Q: The target is a DUF4467 domain-containing protein from Bacillaceae: MRFKPLVVLILSLSFLSACKDDYEKTKSIQKEKYDSAINQVIELENERLKSENKPEIKRNETGIVVYNKGELIWLLYYVDSKEVTATYQKENNKYVLLPAKEASDKIDEANEEYIENLGKK

The starting design is an 83-residue minibinder: SASADELLQILISIRALLQSEEFQKAKAEAKNDPKIKLQIKIIKFEIRSFIKYYRRVAAENGDDGGDDFVDADDLEEILRLVQ

Predicted complex (target, then binder):
Amino acid sequence: MRFKPLVVLILSLSFLSACKDDYEKTKSIQKEKYDSAINQVIELENERLKSENKPEIKRNETGIVVYNKGELIWLLYYVDSKEVTATYQKENNKYVLLPAKEASDKIDEANEEYIENLGKK
Amino acid sequence: SASADELLQILISIRALLQSEEFQKAKAEAKNDPKIKLQIKIIKFEIRSFIKYYRRVAAENGDDGGDDFVDADDLEEILRLVQ
Repeated sequence: MRFKPLVVLILSLSFLSACKDDYEKTKSIQKEKYDSAINQVIELENERLKSENKPEIKRNETGIVVYNKGELIWLLYYVDSKEVTATYQKENNKYVLLPAKEASDKIDEANEEYIENLGKK
Repeated sequence: SASADELLQILISIRALLQSEEFQKAKAEAKNDPKIKLQIKIIKFEIRSFIKYYRRVAAENGDDGGDDFVDADDLEEILRLVQ
């Protein structure tokens, strides 16, 4: 049961080989576009984690999704093997943590524009 | 670079994936499992990236490649399935 999404993911990777160079170029452009915003959100989450006496997270160990031209940034990471999510919304050129209920509703209607998969390719 | 036939087979595989029972179950499980949710977001992003690539290749081959490529209505249906 828990392995079905991994099977789907493995199958999806095979179709990207046909357009690998174009896919990698597009990701590089989007990474450059959102790099500063992602770093800001990671820093904000680390400030929050520090205030809770929790370990700092690293960007290359975090699942990251950018939505709606940078208006929403979703994070997935692990603390003591527990999955944690946080969603930030851009307000006046700064990012603010959203309550979980509001974040879920907004993300369900948003389109993914850039993704980092726990530092994996 | 991939041929029109190879790109068509990839589109057929994507449509089958999106309509599969496994994908529908994974979407249902993702509602309460952030790791599965991330995997689905990755798959959707990869599919959208491929369709964007497909459209560009089809447009670049409009005079000679138009008959070898899937029409816009079929691509829009796949994009609806990705939603």

What does the site look like?

A: The target offers helices bearing nonpolar L9, F15 and L16 along with D22 and Y23, and strands bearing V65, W74, L76, I115 and acidic E83. Its E112 sits in a loop. The binder meets this surface mostly through helix 3. All structures and outcomes here are computed, not measured.

Q: Does the binder mutation I42M leave binding intact?

A: No, it is predicted to impair binding severely. I42, in helix 3, rests against the target's I115 and N117, while the methionine variant has no reliable placement. Isoleucine's compact, branched, nonpolar shape may fit this strand better than a flexible chain.

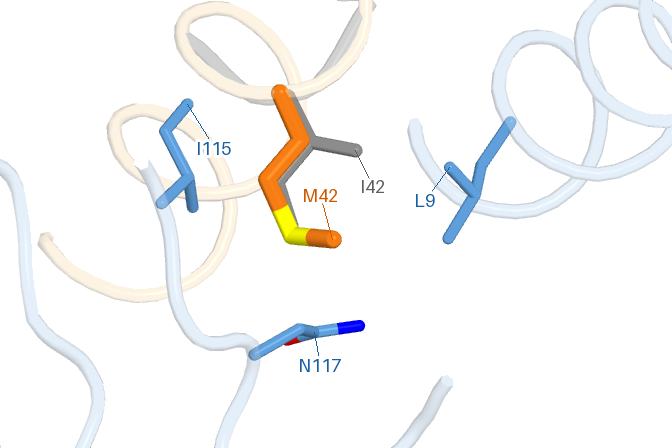
I42M laid onto the earlier pose, with the old side chain gray, the new one orange, and target L9, I115 and N117 blue. Only one of the repeated predictions is pictured each time, with dashes for its possible hydrogen bonds; only those that persist from model to model count as bonds in the text.

Q: Does Q39V give better affinity than the incumbent, the best design so far?

A: No, far poorer predicted affinity. Q39, in helix 3, touches the target's P5. With valine, the binding position becomes uncertain. A short, branched residue may lack the reach or suit the helix less, though one contact hardly explains so large a loss.

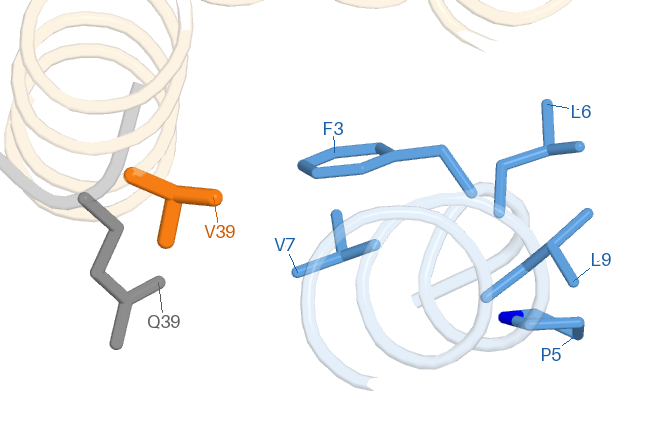
Q39V with target F3, P5 and L6.

Q: After F45W, does the binder hold the target more or less avidly?

A: Much less avidly, the prediction suggests. F45, midway along helix 3, lies against the target's Y23, E113, Y114 and I115, bridging a helix and a strand. No dependable complex emerges with tryptophan, whose double ring may be too large for that space.

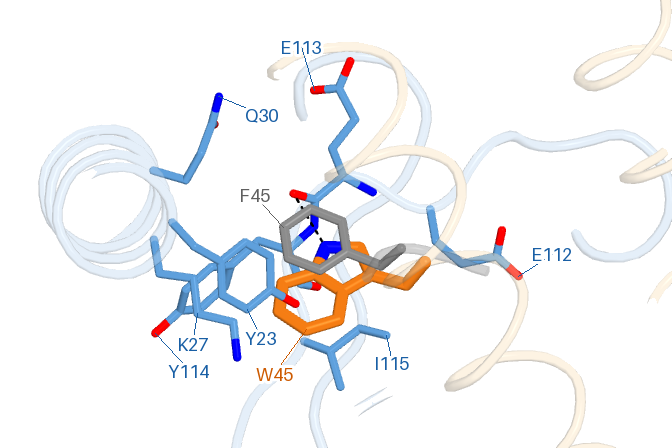
F45W with target Y23, E113, Y114 and I115.

Q: If the incumbent acquires A2I, which way does binding move?

A: Probably nowhere; predicted binding stays flat, and the mutation is not kept. Either residue at this loop position touches the target's A18, so the extra bulk finds no new partner.

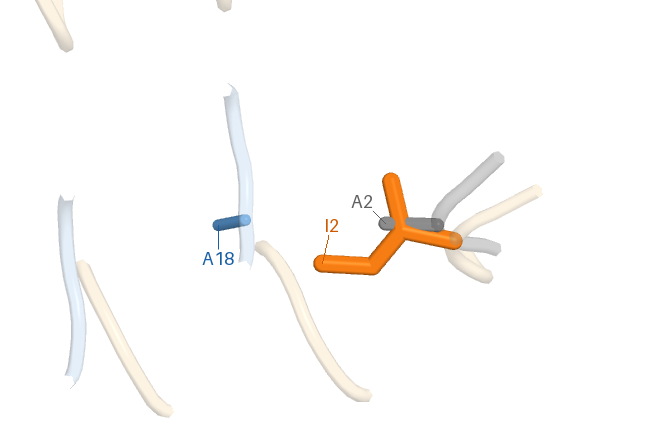
A2I with target A18.

Q: True or false: S49K favors binding relative to the incumbent.

A: False; it is expected to disfavor binding strongly. The small S49 of helix 3 sits against the target's Y23, and the lysine variant cannot be placed with confidence. A long, charged chain may be hard to accommodate beside that ring.

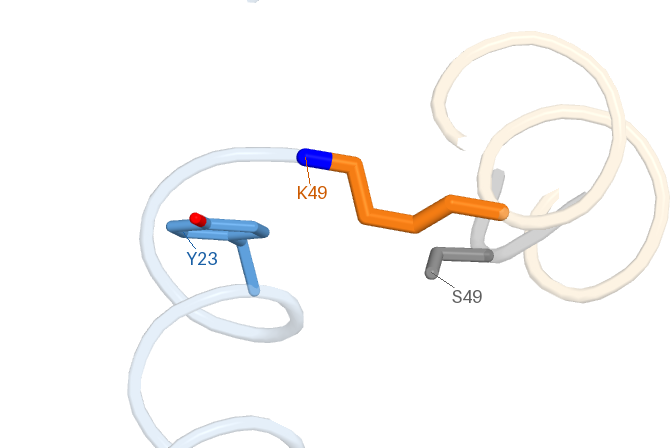
S49K with target Y23.

Q: Does binding survive I42T?

A: No, modelled binding falls sharply, with no trustworthy arrangement to replace isoleucine's contacts with target I115 and N117. Threonine keeps the branch but is smaller and polar. Together with I42M, this suggests that both shape and nonpolar character matter.

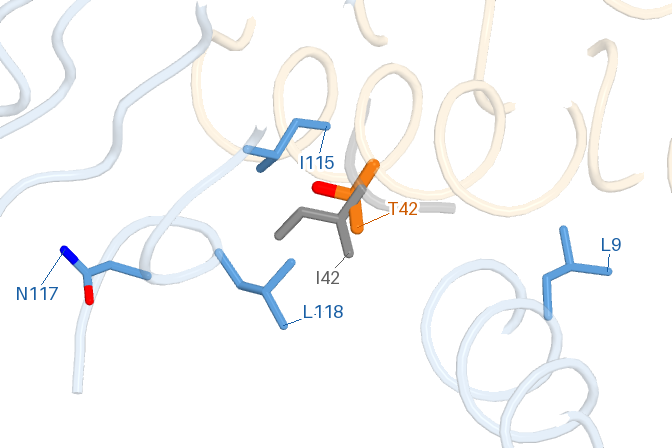
I42T with target L9, I115, N117 and L118.

Q: Does Q39Y+K41M improve on the incumbent's affinity?

A: No, computed affinity is poorer. In the incumbent, Q39 touches target P5, while K41, also in helix 3, lies against target V65 and W74, hydrogen-bonds to Y67 and forms a salt bridge with E112. The variant's contacts are uncertain, and neither mutation can be blamed alone.

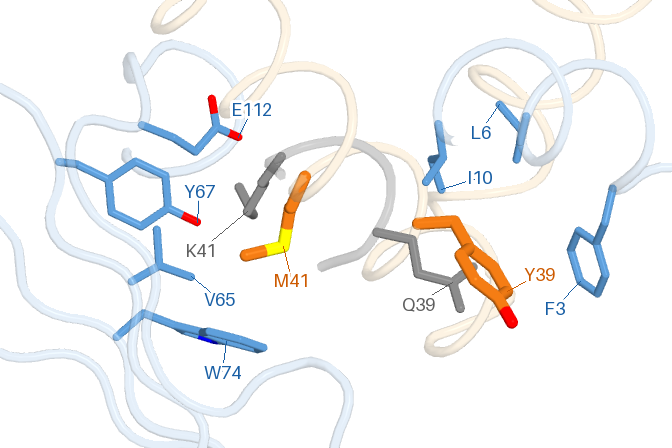
Q39Y+K41M with target F3, V65, Y67, W74 and E112.

Q: Is binding more or less avid after E46I?

A: Far less avid, by prediction. E46, in helix 3, hydrogen-bonds to the target's S12 and lies along its F15, L16 and Y23. The isoleucine variant settles into no clear position. Glutamate's length and polar tip may suit this mixed surface better.

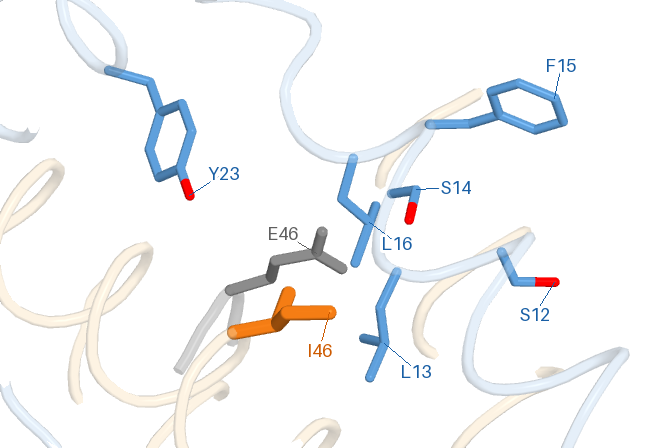
E46I with target S12, F15, L16 and Y23.

Q: Suppose the incumbent takes on L38V+K41Q. Where does binding go?

A: Downward, the prediction says. L38, in helix 3, meets the target's W74 and L76, beside K41's contacts with V65, Y67 and E112. Both side chains shorten and a charge disappears, but without a credible bound structure the cause stays open.

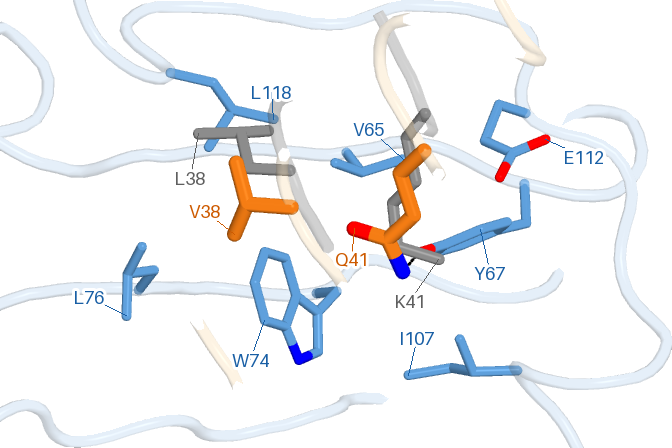
L38V+K41Q with target V65, Y67, W74, L76 and E112.

Q: True or false: I47Y favors binding.

A: False; it is predicted to weaken it. I47, in helix 3, leans on the target's F15, and the variant's placement is unresolved. Tyrosine may be too bulky or too polar for this greasy contact.

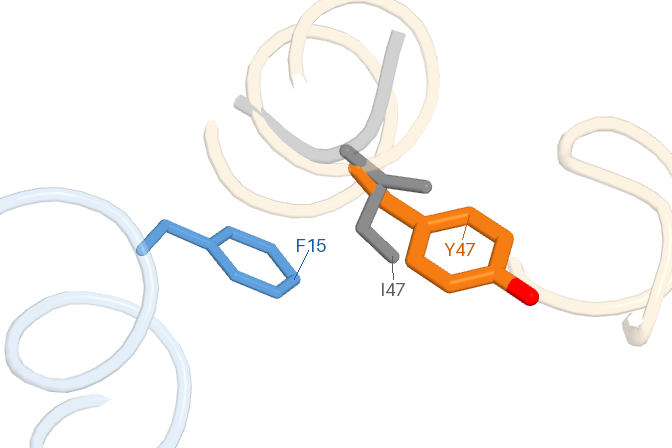
I47Y with target F15.

Q: Does L38N+S49V leave binding intact?

A: Yes, essentially untouched in the prediction, so the starting design remains the incumbent. Binder position 38 trades target W74 and L76 for L118, while V49 keeps target Y23 and adds T26. The binder's K41 and I42 also pick up L118 but lose V65 and I115, respectively. Gains and losses may cancel.

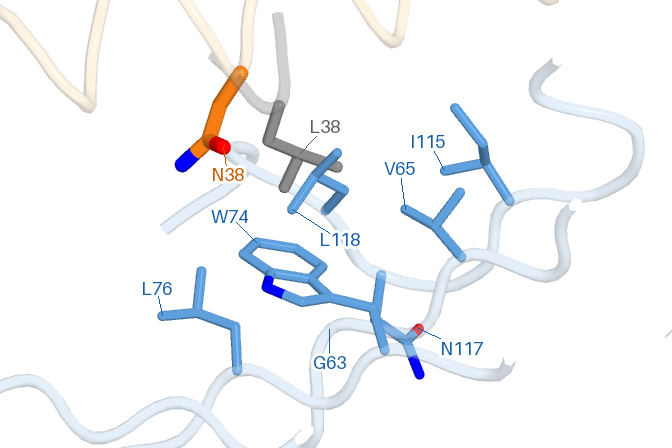
L38N with target W74, L76 and L118.

Q: Does F23Y bring better affinity?

A: No, much poorer modelled affinity. The binder's F23, in helix 2, has no consistent target contact, yet adding a hydroxyl leaves no convincing complex. The contacts do not explain this; the binder's own packing may be disturbed.

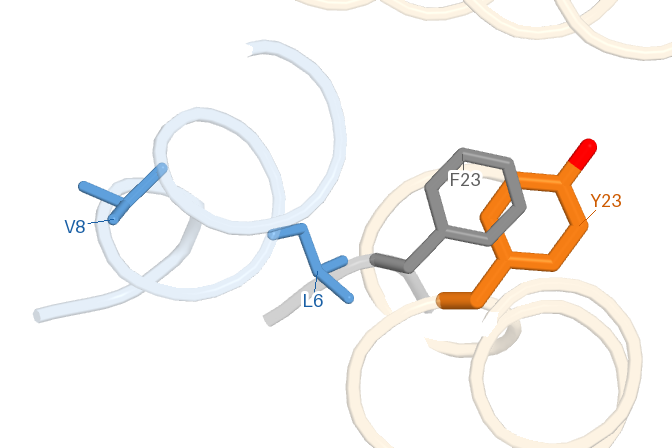
F23Y with target L6 and V8.

Q: With A26L, does the binder bind more or less avidly?

A: More avidly, as computed, and this becomes the incumbent. A26, in helix 2, has no lasting target contact, whereas leucine reaches the target's F3. That nonpolar contact seems to outweigh losses elsewhere: binder I14 leaves target F15, I43 leaves V8, and E46 loses its hydrogen bond to S12, which thus looks dispensable.

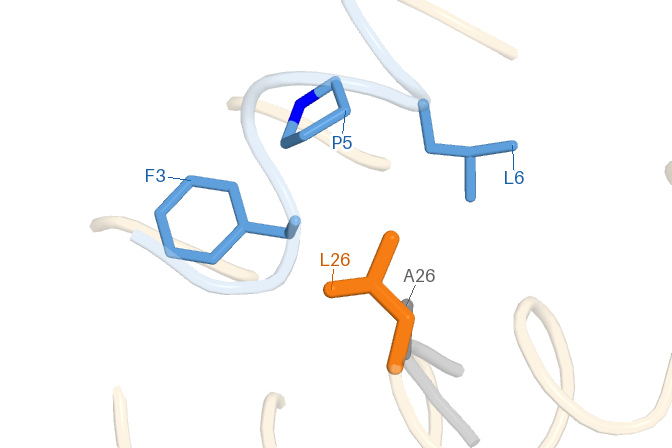
A26L with target F3, P5 and L6.

Q: If this incumbent acquires K41A, which way does binding move?

A: Steeply upward in the prediction, and the mutation is carried forward. Alanine keeps lysine's contacts with target V65 and E112 but gives up W74 and the hydrogen bond to Y67. The binder's P34 and K37 now meet W74, and I43 regains target V8. A small, helix-friendly residue may let helix 3 seat better against the strands, as the longer methionine and glutamine of the earlier paired rounds perhaps cannot.

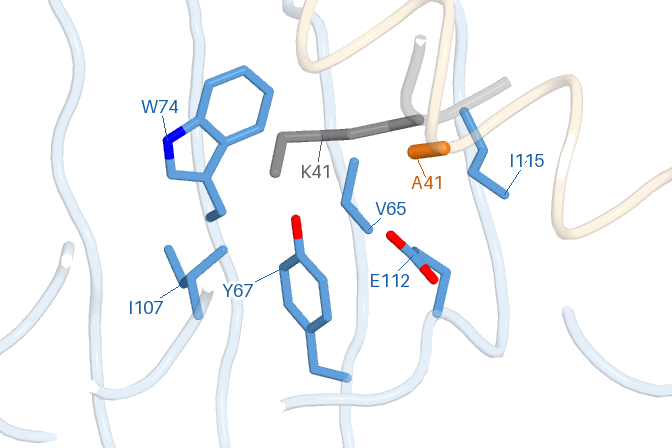
K41A with target V65, Y67, W74 and E112.

Q: True or false: P34G+K44R favors binding over the incumbent.

A: True, as modelled, and both mutations join the incumbent. At the start of helix 3, P34 rests on target W74, L76 and T85. Glycine gives those up, and both it and binder K35 form backbone hydrogen bonds to target E83, plausibly helped by removing proline, which lacks an amide hydrogen. R44 retains lysine's salt bridge with target E112, while binder F45 gains E112 and loses K27, and I43 loses V8. Neither mutation earns the credit alone.

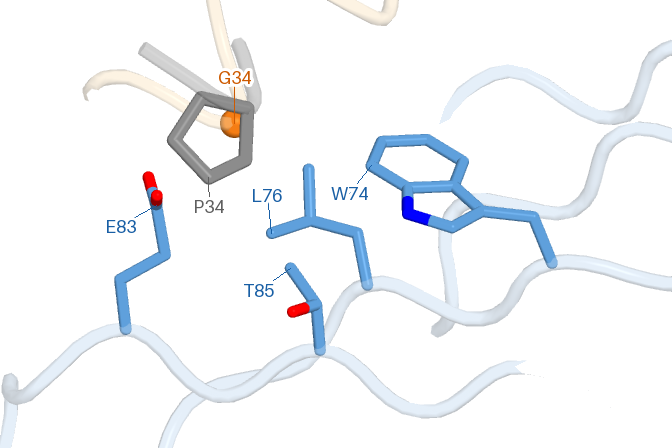
P34G with target W74, L76, E83 and T85.

Q: Does L17W+K37V leave binding intact?

A: No, it impairs predicted binding, so the incumbent stands. In helix 1, position 17 swaps target L9 for V7. In helix 3, position 37 keeps target W74 but loses I107, perhaps for lack of reach. A new hydrogen bond from binder Q83 to target N111 apparently does not compensate, and either mutation could be responsible.

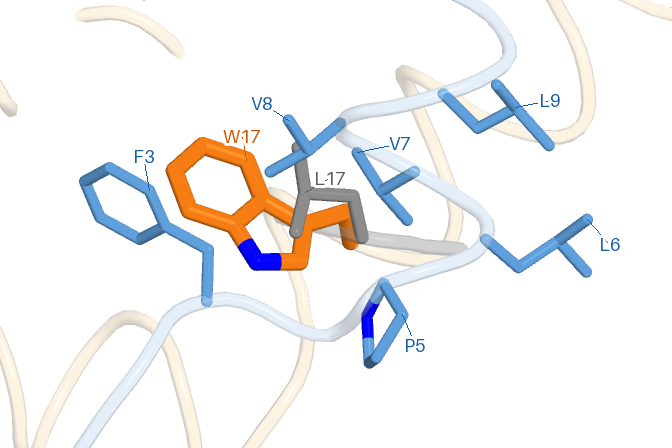
L17W with target V7, V8 and L9.

Q: Which design is best overall?

A: A26L+P34G+K41A+K44R, predicted to bind far better than the start, with a confidently modelled interface: SASADELLQILISIRALLQSEEFQKLKAEAKNDGKIKLQIAIIRFEIRSFIKYYRRVAAENGDDGGDDFVDADDLEEILRLVQ

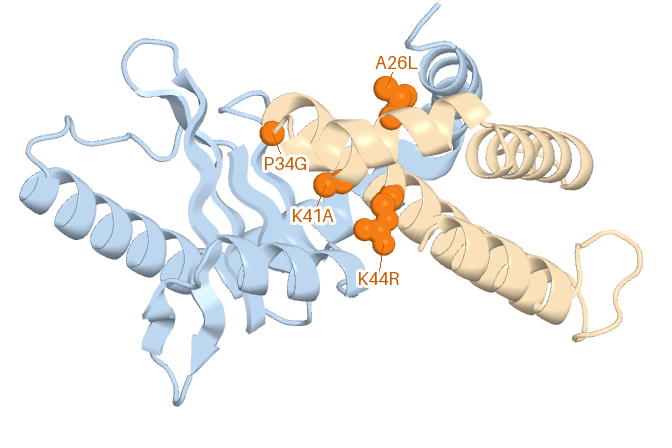
The final complex, with the target pale blue, the binder pale orange, and side chains that differ from the start as orange spheres.

Q: What does this target want from a binder?

A: The predictions favor an interface carried by helix 3, with branched, nonpolar I42 against target I115, F45 between target Y23 and the strand, and E46 along target L16 and Y23. They favor a small alanine at binder position 41 and leucine at 26 in helix 2. The target's acidic residues find polar partners: the backbone of binder G34 and K35 for E83, R44 for E112, and R56 for D22, although G34 and R44 are supported only as a pair and R56 is never varied.

On the binder, the predictions disfavor methionine or threonine at 42, tryptophan at 45, lysine at 49, valine at 39, isoleucine at 46, and tyrosine at 23 or 47. Asparagine at 38 and valine at 49 are tolerated together, but bring no expected gain.